# Fitting a nanobody to ParE

ParE is a bacterial plasmid stabilization protein, the toxin of a toxin-antitoxin pair. The site explored here is a largely hydrophobic face of its strands, bordered by a helix and several loops.

Target sequence: MTDYVLTSAAEADLRGTILYTRLQWGDEQLRRYIDTLEHALVDVARGLGTCRPMESIAPDLRMVRCEHHFVFCLPRPDAPALIIANFP

Starting nanobody: QVQLQESGGGLVQAGGSLRLSCAASGNISSSHVTGWYRQAPGKEREFVASIFSFGFTFYADSVKGRFTISRDNAKNTVYLQMNSLKPEDTAVYYCAVIQFYYYDDDDYEEYWGQGTQVTVSS

Structure prediction before any mutation:
């Protein structure tokens, strides 16, 4: 069972960031980025860490800062949390 | 730095439709969310609908299936199509833009319009 899934838009944003990081900084920096991001995504999906409620945007929406992006997460009762946006 | 102008409000009979517009001008970030909110007399302002700059949308339960939020990126304008209107939809409707700034401690800023009255009569 996964803690989260990404929307198509969030997945596309992530793919672009992965490519850019690899090209500009190499595989070692990419690995560190992915590890940091994965921990942040699991934490926000579980309601842990430094996440902030964003109820002015939508009920139950959470937001966290990670690796120069804002990550938005919507928890769902009977499904993995949905990662909606990864704002730069 | 962002100015918002709502339009499209008015008086309509129950069961009718209205389309609200929120035109934005000024320095608008590519990382933003636009929302519609409403306030009836004697009540607190409540969330109605929102749309991310890339198109993802949210709706309050009370308006799902009846209201549709959309955006026209060329015009920097967000719309709220309100169908099957009920007297309890009567309120001043406000639009707001929430812009995100990674380099600031505050993370984001909110900009608000002045509101447009929607009145739904029986």
């Amino acid at each position: 069972m996964t803690d989260y899934v990404l929307t198509s838009a969030a997945e596309a944003d992530l793919r672009g960031t992965i490519l850019y990081t690899r090209l500009q900084w190499g595989d070692e920096q990419l690995r560190r980025y992915i590890d940091t991001l994965e921990h942040a995504l699991v934490d926000v999906a579980r309601g842990l860490g430094t996440c902030r409620p964003m109820e002015s945007i939508a009920p139950d929406l959470r937001m966290v800062r990670c690796e120069h992006h804002f990550v938005f997460c919507l928890p769902r009762p009977d499904a993995p949390a949905l990662i909606i946006a990864n704002f730069p | 730095q962002v100015q918002l102008q709502e339009s499209g409000g008015g008086l309509v009979q129950a069961g009718g439709s209205l389309r609200l517009s929120c035109a934005a001008s000024g320095n608008i970030s590519s990382s933003h969310v636009t929302g519609w909110y409403r306030q009836a007399p004697g009540k607190e302002r409540e969330f109605v609908a929102s749309i991310f700059s890339f198109g993802f949308t949210f709706y309050a339960d009370s308006v799902k299936g009846r209201f549709t939020i959309s955006r026209d990126n060329a015009k920097n304008t967000v719309y709220l199509q309100m169908n099957s209107l009920k007297p309890e939809d009567t309120a001043v409707y406000y639009c707001a833009v929430i812009q995100f700034y990674y380099y600031d401690d505050d993370d984001y800023e909110e900009y608000w319009g002045q509101g447009t009255q929607v009145t739904v009569s029986s």

Numbering runs sequentially along each chain, without an antibody scheme. Every structure here is a computer prediction, and every effect reflects how the modelled interface is rated, with nothing measured. Each candidate mutates the template, meaning the best nanobody so far, and is compared with it.

## The rim of the site and CDR2

Q: What happens on mutating valine 33 to methionine and aspartate 106 to glutamate?

A: Predicted binding is weaker, so the template stays. Met33 touches target Ile57 as valine does, and Glu106 gains a salt bridge and backbone hydrogen bond with target Arg52. However, binder Ser50 and Phe52 lose their contacts with that isoleucine. The longer methionine may disturb its neighbours, though neither mutation is isolated.

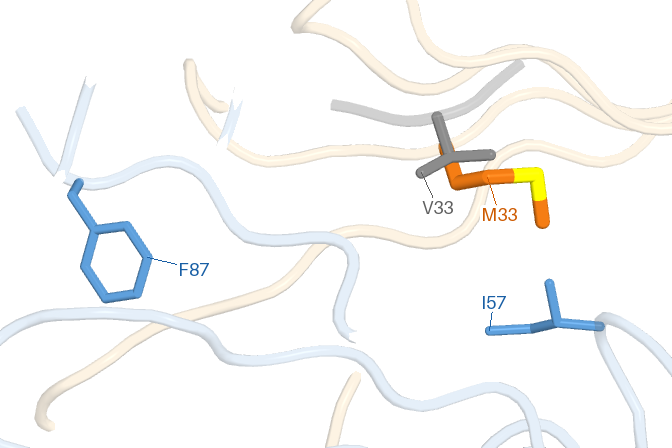
Valine 33 to methionine near target Ile57 and Phe87, with the old side chain gray, the new one orange and target residues blue. Dashes in these pictures mark polar contacts in a single prediction; the discussion ignores those that don't recur across predictions.

Q: How about phenylalanine 58 to tyrosine?

A: This candidate is expected to be a weaker binder. The ring keeps target Ala58 and Leu74 but leaves Ile84, and binder Phe52 loses some packing too. The added hydroxyl may shift the ring on this greasy patch.

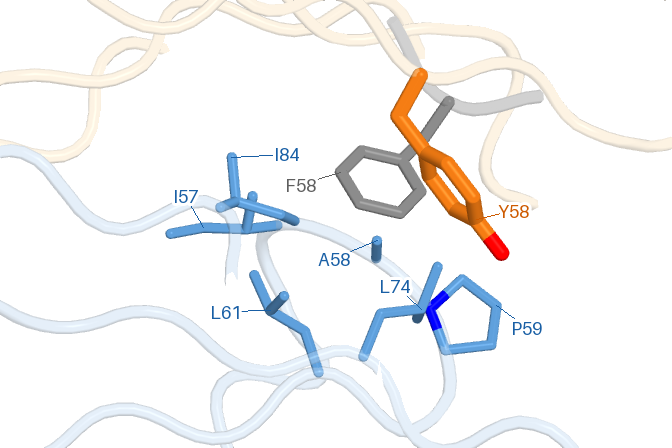
Phenylalanine 58 to tyrosine beside target Ala58, Leu74 and Ile84.

Q: What does phenylalanine 54 to isoleucine do?

A: Predicted binding is essentially unchanged, and the template stays. Phenylalanine covers target Ala9, Ile84, Ala85 and Phe87, whereas isoleucine reaches only Ala85. The ring apparently contributes less than its contacts suggest.

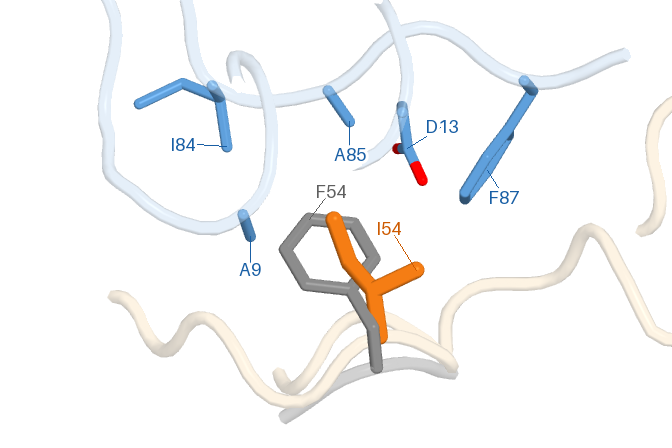
Phenylalanine 54 to isoleucine among target Ala9, Ile84, Ala85 and Phe87.

## CDR3 and the surroundings of target Phe87

Q: What follows from phenylalanine 100 to methionine with tyrosine 102 to serine?

A: The pair is predicted to impair binding. Binder Phe100 sits among target Met54, Ile57, Phe70, Phe72 and Phe87, and methionine retains only Phe72 and Phe87. Ser102 keeps the backbone hydrogen bond to target Arg65 but gives up the tyrosine's packing. Either loss could matter.

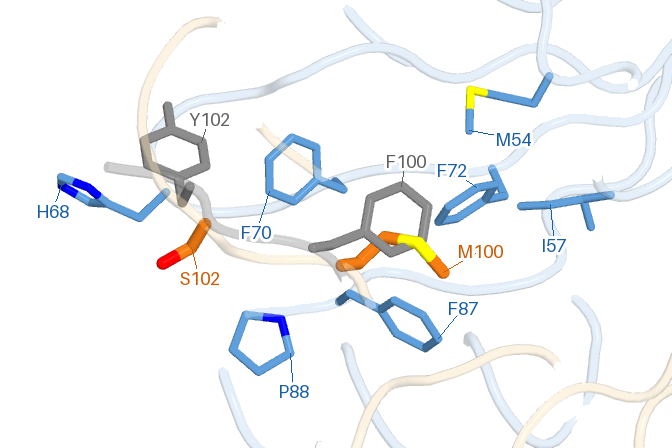
Phenylalanine 100 to methionine and tyrosine 102 to serine near target His68, Phe70, Phe72 and Phe87.

Q: And tyrosine 102 to serine with aspartate 106 to glutamate?

A: Expected affinity holds about level, and neither mutation is kept. Ser102 hydrogen-bonds to target Arg65, His68 and Pro88, perhaps making up for the ring, while Glu106 finds no lasting contact. Since serine is tolerated here, Met100 becomes the likelier cause of the previous decline.

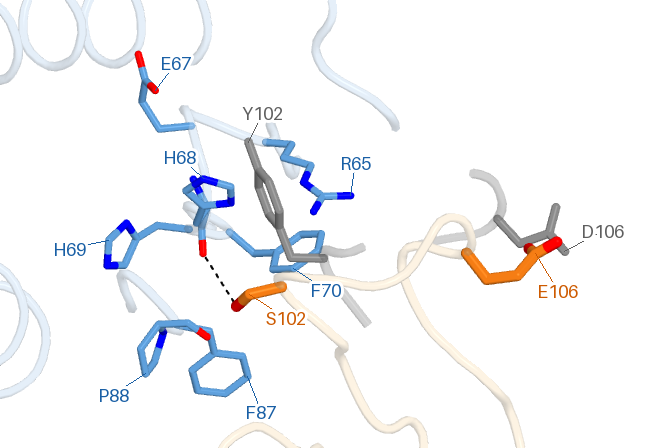
Tyrosine 102 to serine and aspartate 106 to glutamate, with target Arg65, His68, Phe70 and Pro88.

Q: What about serine 53 to phenylalanine and aspartate 107 to glycine?

A: The modelled interface deteriorates. Binder Ser53 only grazes target Phe87, and the new ring finds no stable partner. Gly107 gives up the aspartate's salt bridges to target Arg52 and Arg65. Leaving those positive charges unmatched is a plausible cause, though the mutations come together.

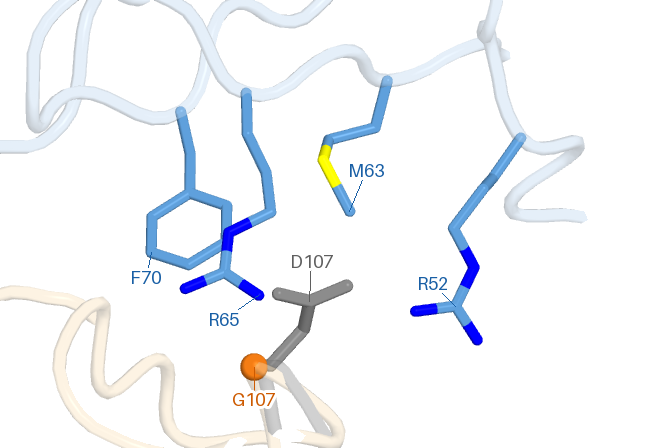
Aspartate 107 to glycine opposite target Arg52, Arg65 and Phe70.

Q: How does serine 31 to isoleucine fare?

A: There is no clear change in predicted binding, so serine stays. The contact moves from target Phe87 to Asn86, and binder Phe52 and Phe54 also leave Phe87. New packing by binder Phe58 on target Ile57 and Leu61 may balance this.

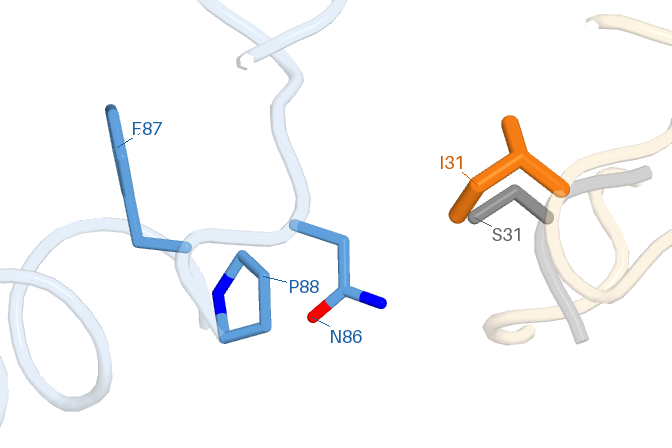
Serine 31 to isoleucine next to target Asn86, Phe87 and Pro88.

Q: What comes of phenylalanine 100 to tyrosine with tyrosine 102 to phenylalanine?

A: Predicted binding is much weaker. Tyr100 keeps target Phe70 and Phe72 but loses Met54, Ile57 and Phe87. Phe102 still lies against target His68, His69 and Phe70, without the hydrogen bonds to Arg65 and His68. A hydroxyl may fit poorly in the hydrophobic hollow around position 100, although both mutations cost contacts.

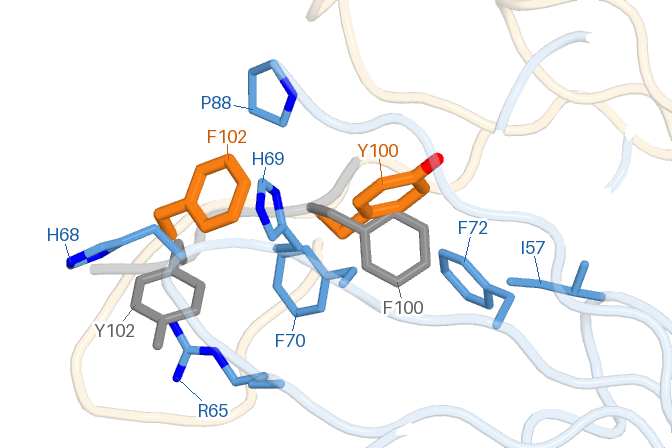
Phenylalanine 100 to tyrosine and tyrosine 102 to phenylalanine among target Ile57, Arg65, His68, Phe70 and Phe72.

## The tip of CDR2, alongside CDR3

Q: What is the effect of phenylalanine 54 to aspartate and tyrosine 101 to arginine?

A: Together they are expected to enhance affinity, and both enter the template. The contacts do not explain why. Asp54 keeps only target Ala9 and lies near the like charge of target Asp13, while Arg101 merely brushes target Phe70, as tyrosine does.

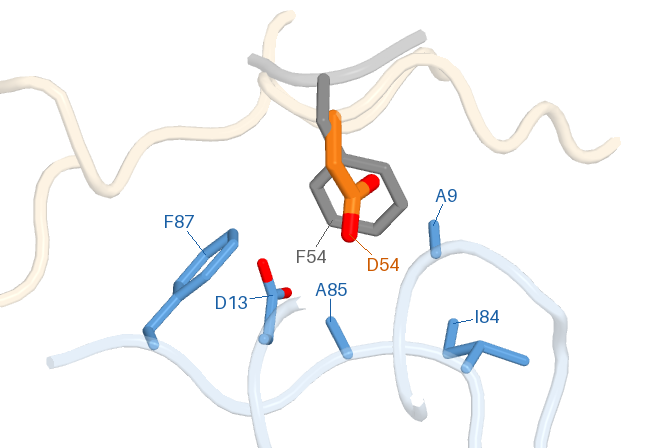
Phenylalanine 54 to aspartate near target Ala9, Asp13 and Ile84.

Q: What about aspartate 54 to proline with phenylalanine 100 to leucine?

A: This is expected to be a far weaker binder. The prediction settles on no reliable arrangement, so new contacts cannot be read. Proline could constrain the CDR2 turn, and leucine could underfill the hollow that the ring occupies.

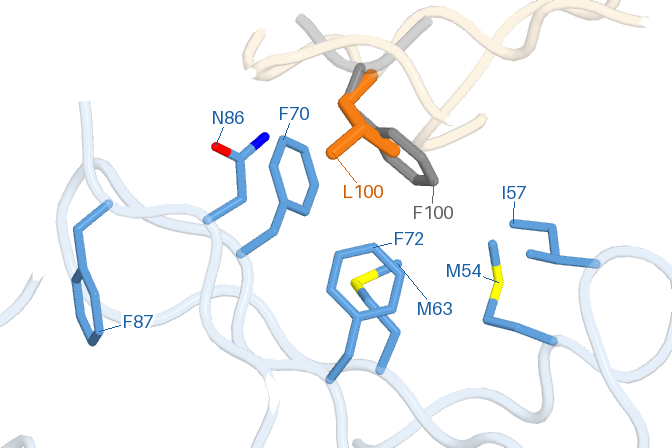
Phenylalanine 100 to leucine, with target Met54, Ile57, Phe70, Phe72 and Phe87.

Q: How does aspartate 54 to asparagine compare?

A: Predicted binding is stronger, and Asn54 joins the template. It hydrogen-bonds to target Asp13 and the backbone of target Ile84, while touching Ala9 and Phe87. The likely reason is that an amide of nearly the same shape removes the charge repulsion and supplies hydrogen bond donors.

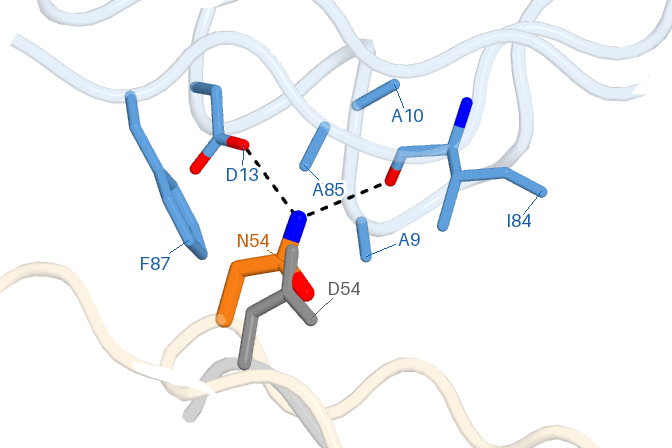
Aspartate 54 to asparagine beside target Ala9, Asp13, Ile84 and Phe87.

Q: What happens with tyrosine 102 to leucine?

A: The mutation is expected to reduce affinity. In this template the tyrosine rests only on target Phe70, while leucine also touches Arg65 and His68. The contacts therefore leave the decline unexplained, a reminder that touching more need not mean fitting better.

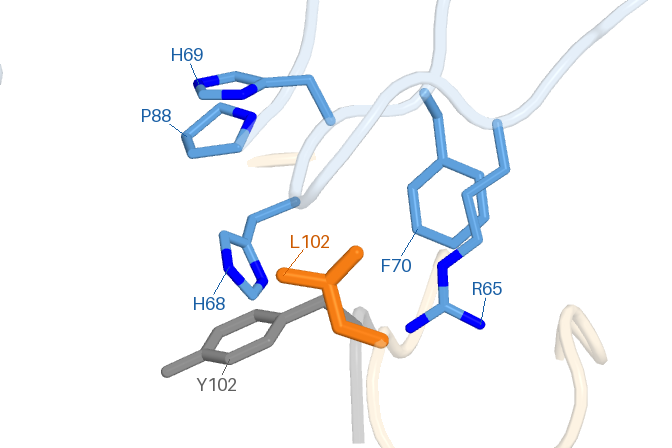
Tyrosine 102 to leucine near target Arg65, His68 and Phe70.

Q: And asparagine 54 to phenylalanine with tyrosine 102 to arginine?

A: The modelled interface deteriorates sharply. Phe54 recovers its original packing but forfeits the hydrogen bonds to target Asp13 and Ile84. Arg102 leaves target Phe70 for His68 and Pro88 and makes a backbone hydrogen bond to Arg65, bringing positive charge near another arginine. Both mutations may contribute.

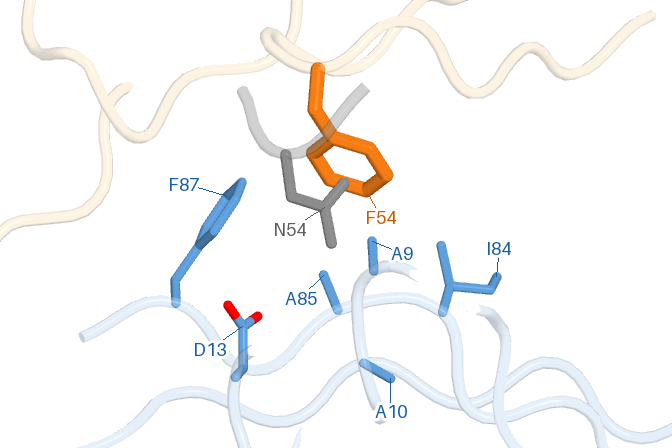
Asparagine 54 to phenylalanine among target Ala9, Asp13, Ile84 and Phe87.

## Around target Leu74

Q: What does phenylalanine 58 to tyrosine do alongside isoleucine 98 to threonine?

A: The pair is predicted to improve binding, and both are carried forward. Tyr58 keeps target Ala58 and Leu74, and Thr98 keeps target Ile57. The neighbours rearrange: binder Tyr37 replaces Ser50 in hydrogen-bonding to that isoleucine's backbone, and binder Val33 reaches target Phe87.

Tyr58 alone weakens predicted binding in the starting design, but in this template the ring has no contact with target Ile84 to lose. That context, the smaller threonine, or both could explain the difference.

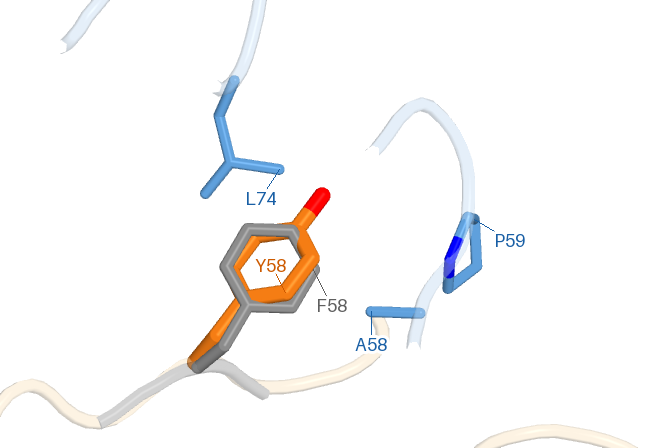
Phenylalanine 58 to tyrosine against target Ala58, Pro59 and Leu74.

Q: How do serine 31 to aspartate and tyrosine 58 to tryptophan fare?

A: Expected affinity is reduced. Asp31 touches target Phe87 and Pro88 but loses the serine's hydrogen bond to the Pro88 backbone, plausibly because a carboxylate cannot donate one. The bulkier Trp58 keeps target Leu74 and loses Ala58. Their separate effects are unknown.

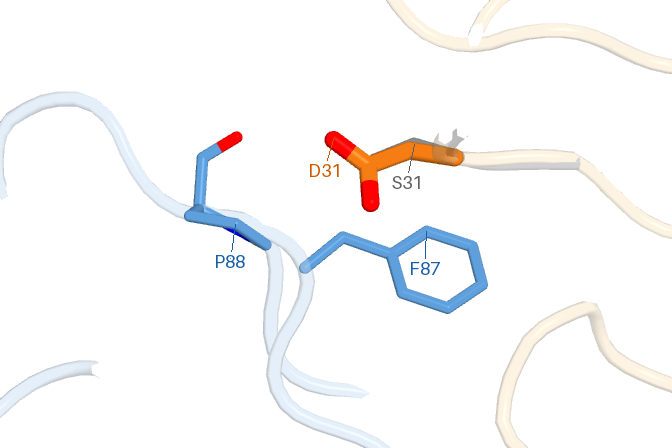
Serine 31 to aspartate beside target Phe87 and Pro88.

Q: What about tyrosine 58 to asparagine with tyrosine 102 to glycine?

A: Predicted binding stays about the same, as does the template. Asn58 hardly reaches target Ala58 and Leu74. Gly102 loses the ring's packing but makes backbone hydrogen bonds to target Arg65 and His68. Neither ring seems indispensable, although opposing effects could be cancelling.

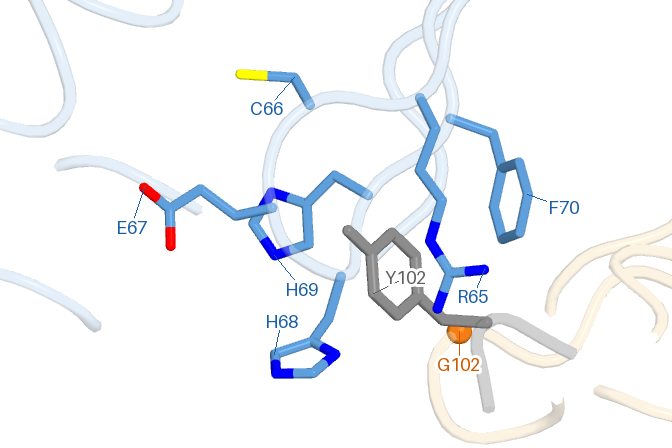
Tyrosine 102 to glycine near target Arg65, His68, His69 and Phe70.

Q: What is the result of phenylalanine 56 to lysine?

A: It is predicted to impair binding severely. Phenylalanine nestles against target Thr7, Leu74, Leu82 and Ile84, whereas lysine only skims Thr7 and Ile84. A flexible, charged side chain probably leaves this hydrophobic patch poorly covered.

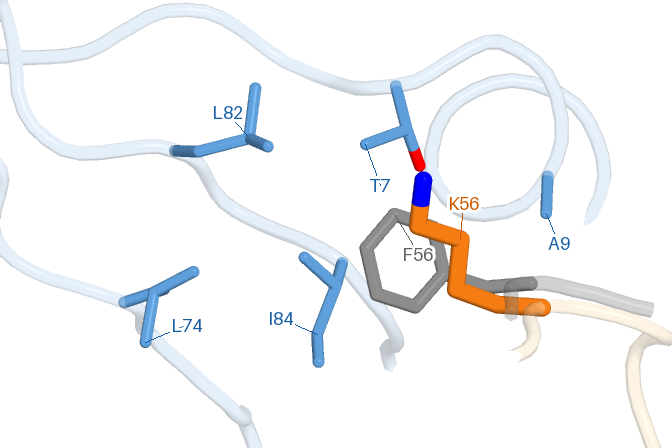
Phenylalanine 56 to lysine among target Thr7, Leu74, Leu82 and Ile84.

## The whole interface

The best design combines phenylalanine 54 to asparagine, phenylalanine 58 to tyrosine, isoleucine 98 to threonine and tyrosine 101 to arginine. Its interface is confidently modelled, and its predicted binding is far stronger than the starting nanobody's.

Final nanobody: QVQLQESGGGLVQAGGSLRLSCAASGNISSSHVTGWYRQAPGKEREFVASIFSNGFTYYADSVKGRFTISRDNAKNTVYLQMNSLKPEDTAVYYCAVTQFRYYDDDDYEEYWGQGTQVTVSS

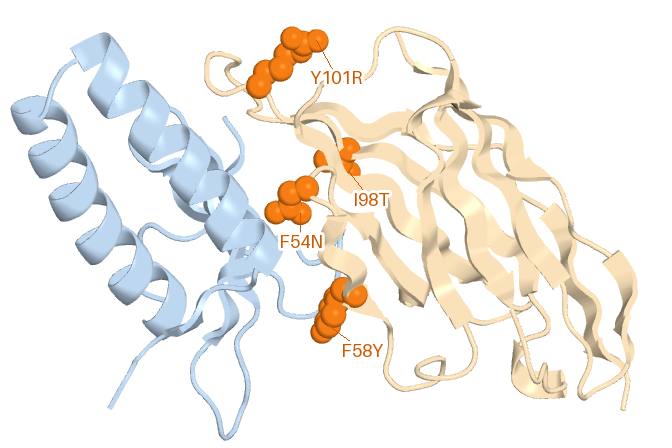
The final complex, with the target pale blue, the binder pale orange and side chains that differ from the start as orange spheres.

The predictions favor a binder that covers ParE's hydrophobic strands with aromatic rings. Binder Phe56 has the most direct support, on the patch around target Leu74 and Ile84. Binder Phe52 and Phe100 share target Phe72 and Phe87, and every candidate replacing Phe100 has weaker predicted binding, though always with another mutation present.

At the edges, they favor matched polar groups: a neutral amide at binder position 54 facing target Asp13, an acid at 107 facing target Arg52 and Arg65, and probably serine at 31 for the target Pro88 backbone. Binder position 102 works with tyrosine, and tolerates serine or glycine in pairs that preserve its backbone bond to target Arg65. Binder Tyr58, Thr98 and Arg101 earn their places only in combination.

The predictions argue against lysine at binder position 56, leucine at 102 and an acid beside target Asp13 where an amide would fit. More tentatively, they discourage shrinking Phe100, adding a hydroxyl to it, or removing the charge of Asp107.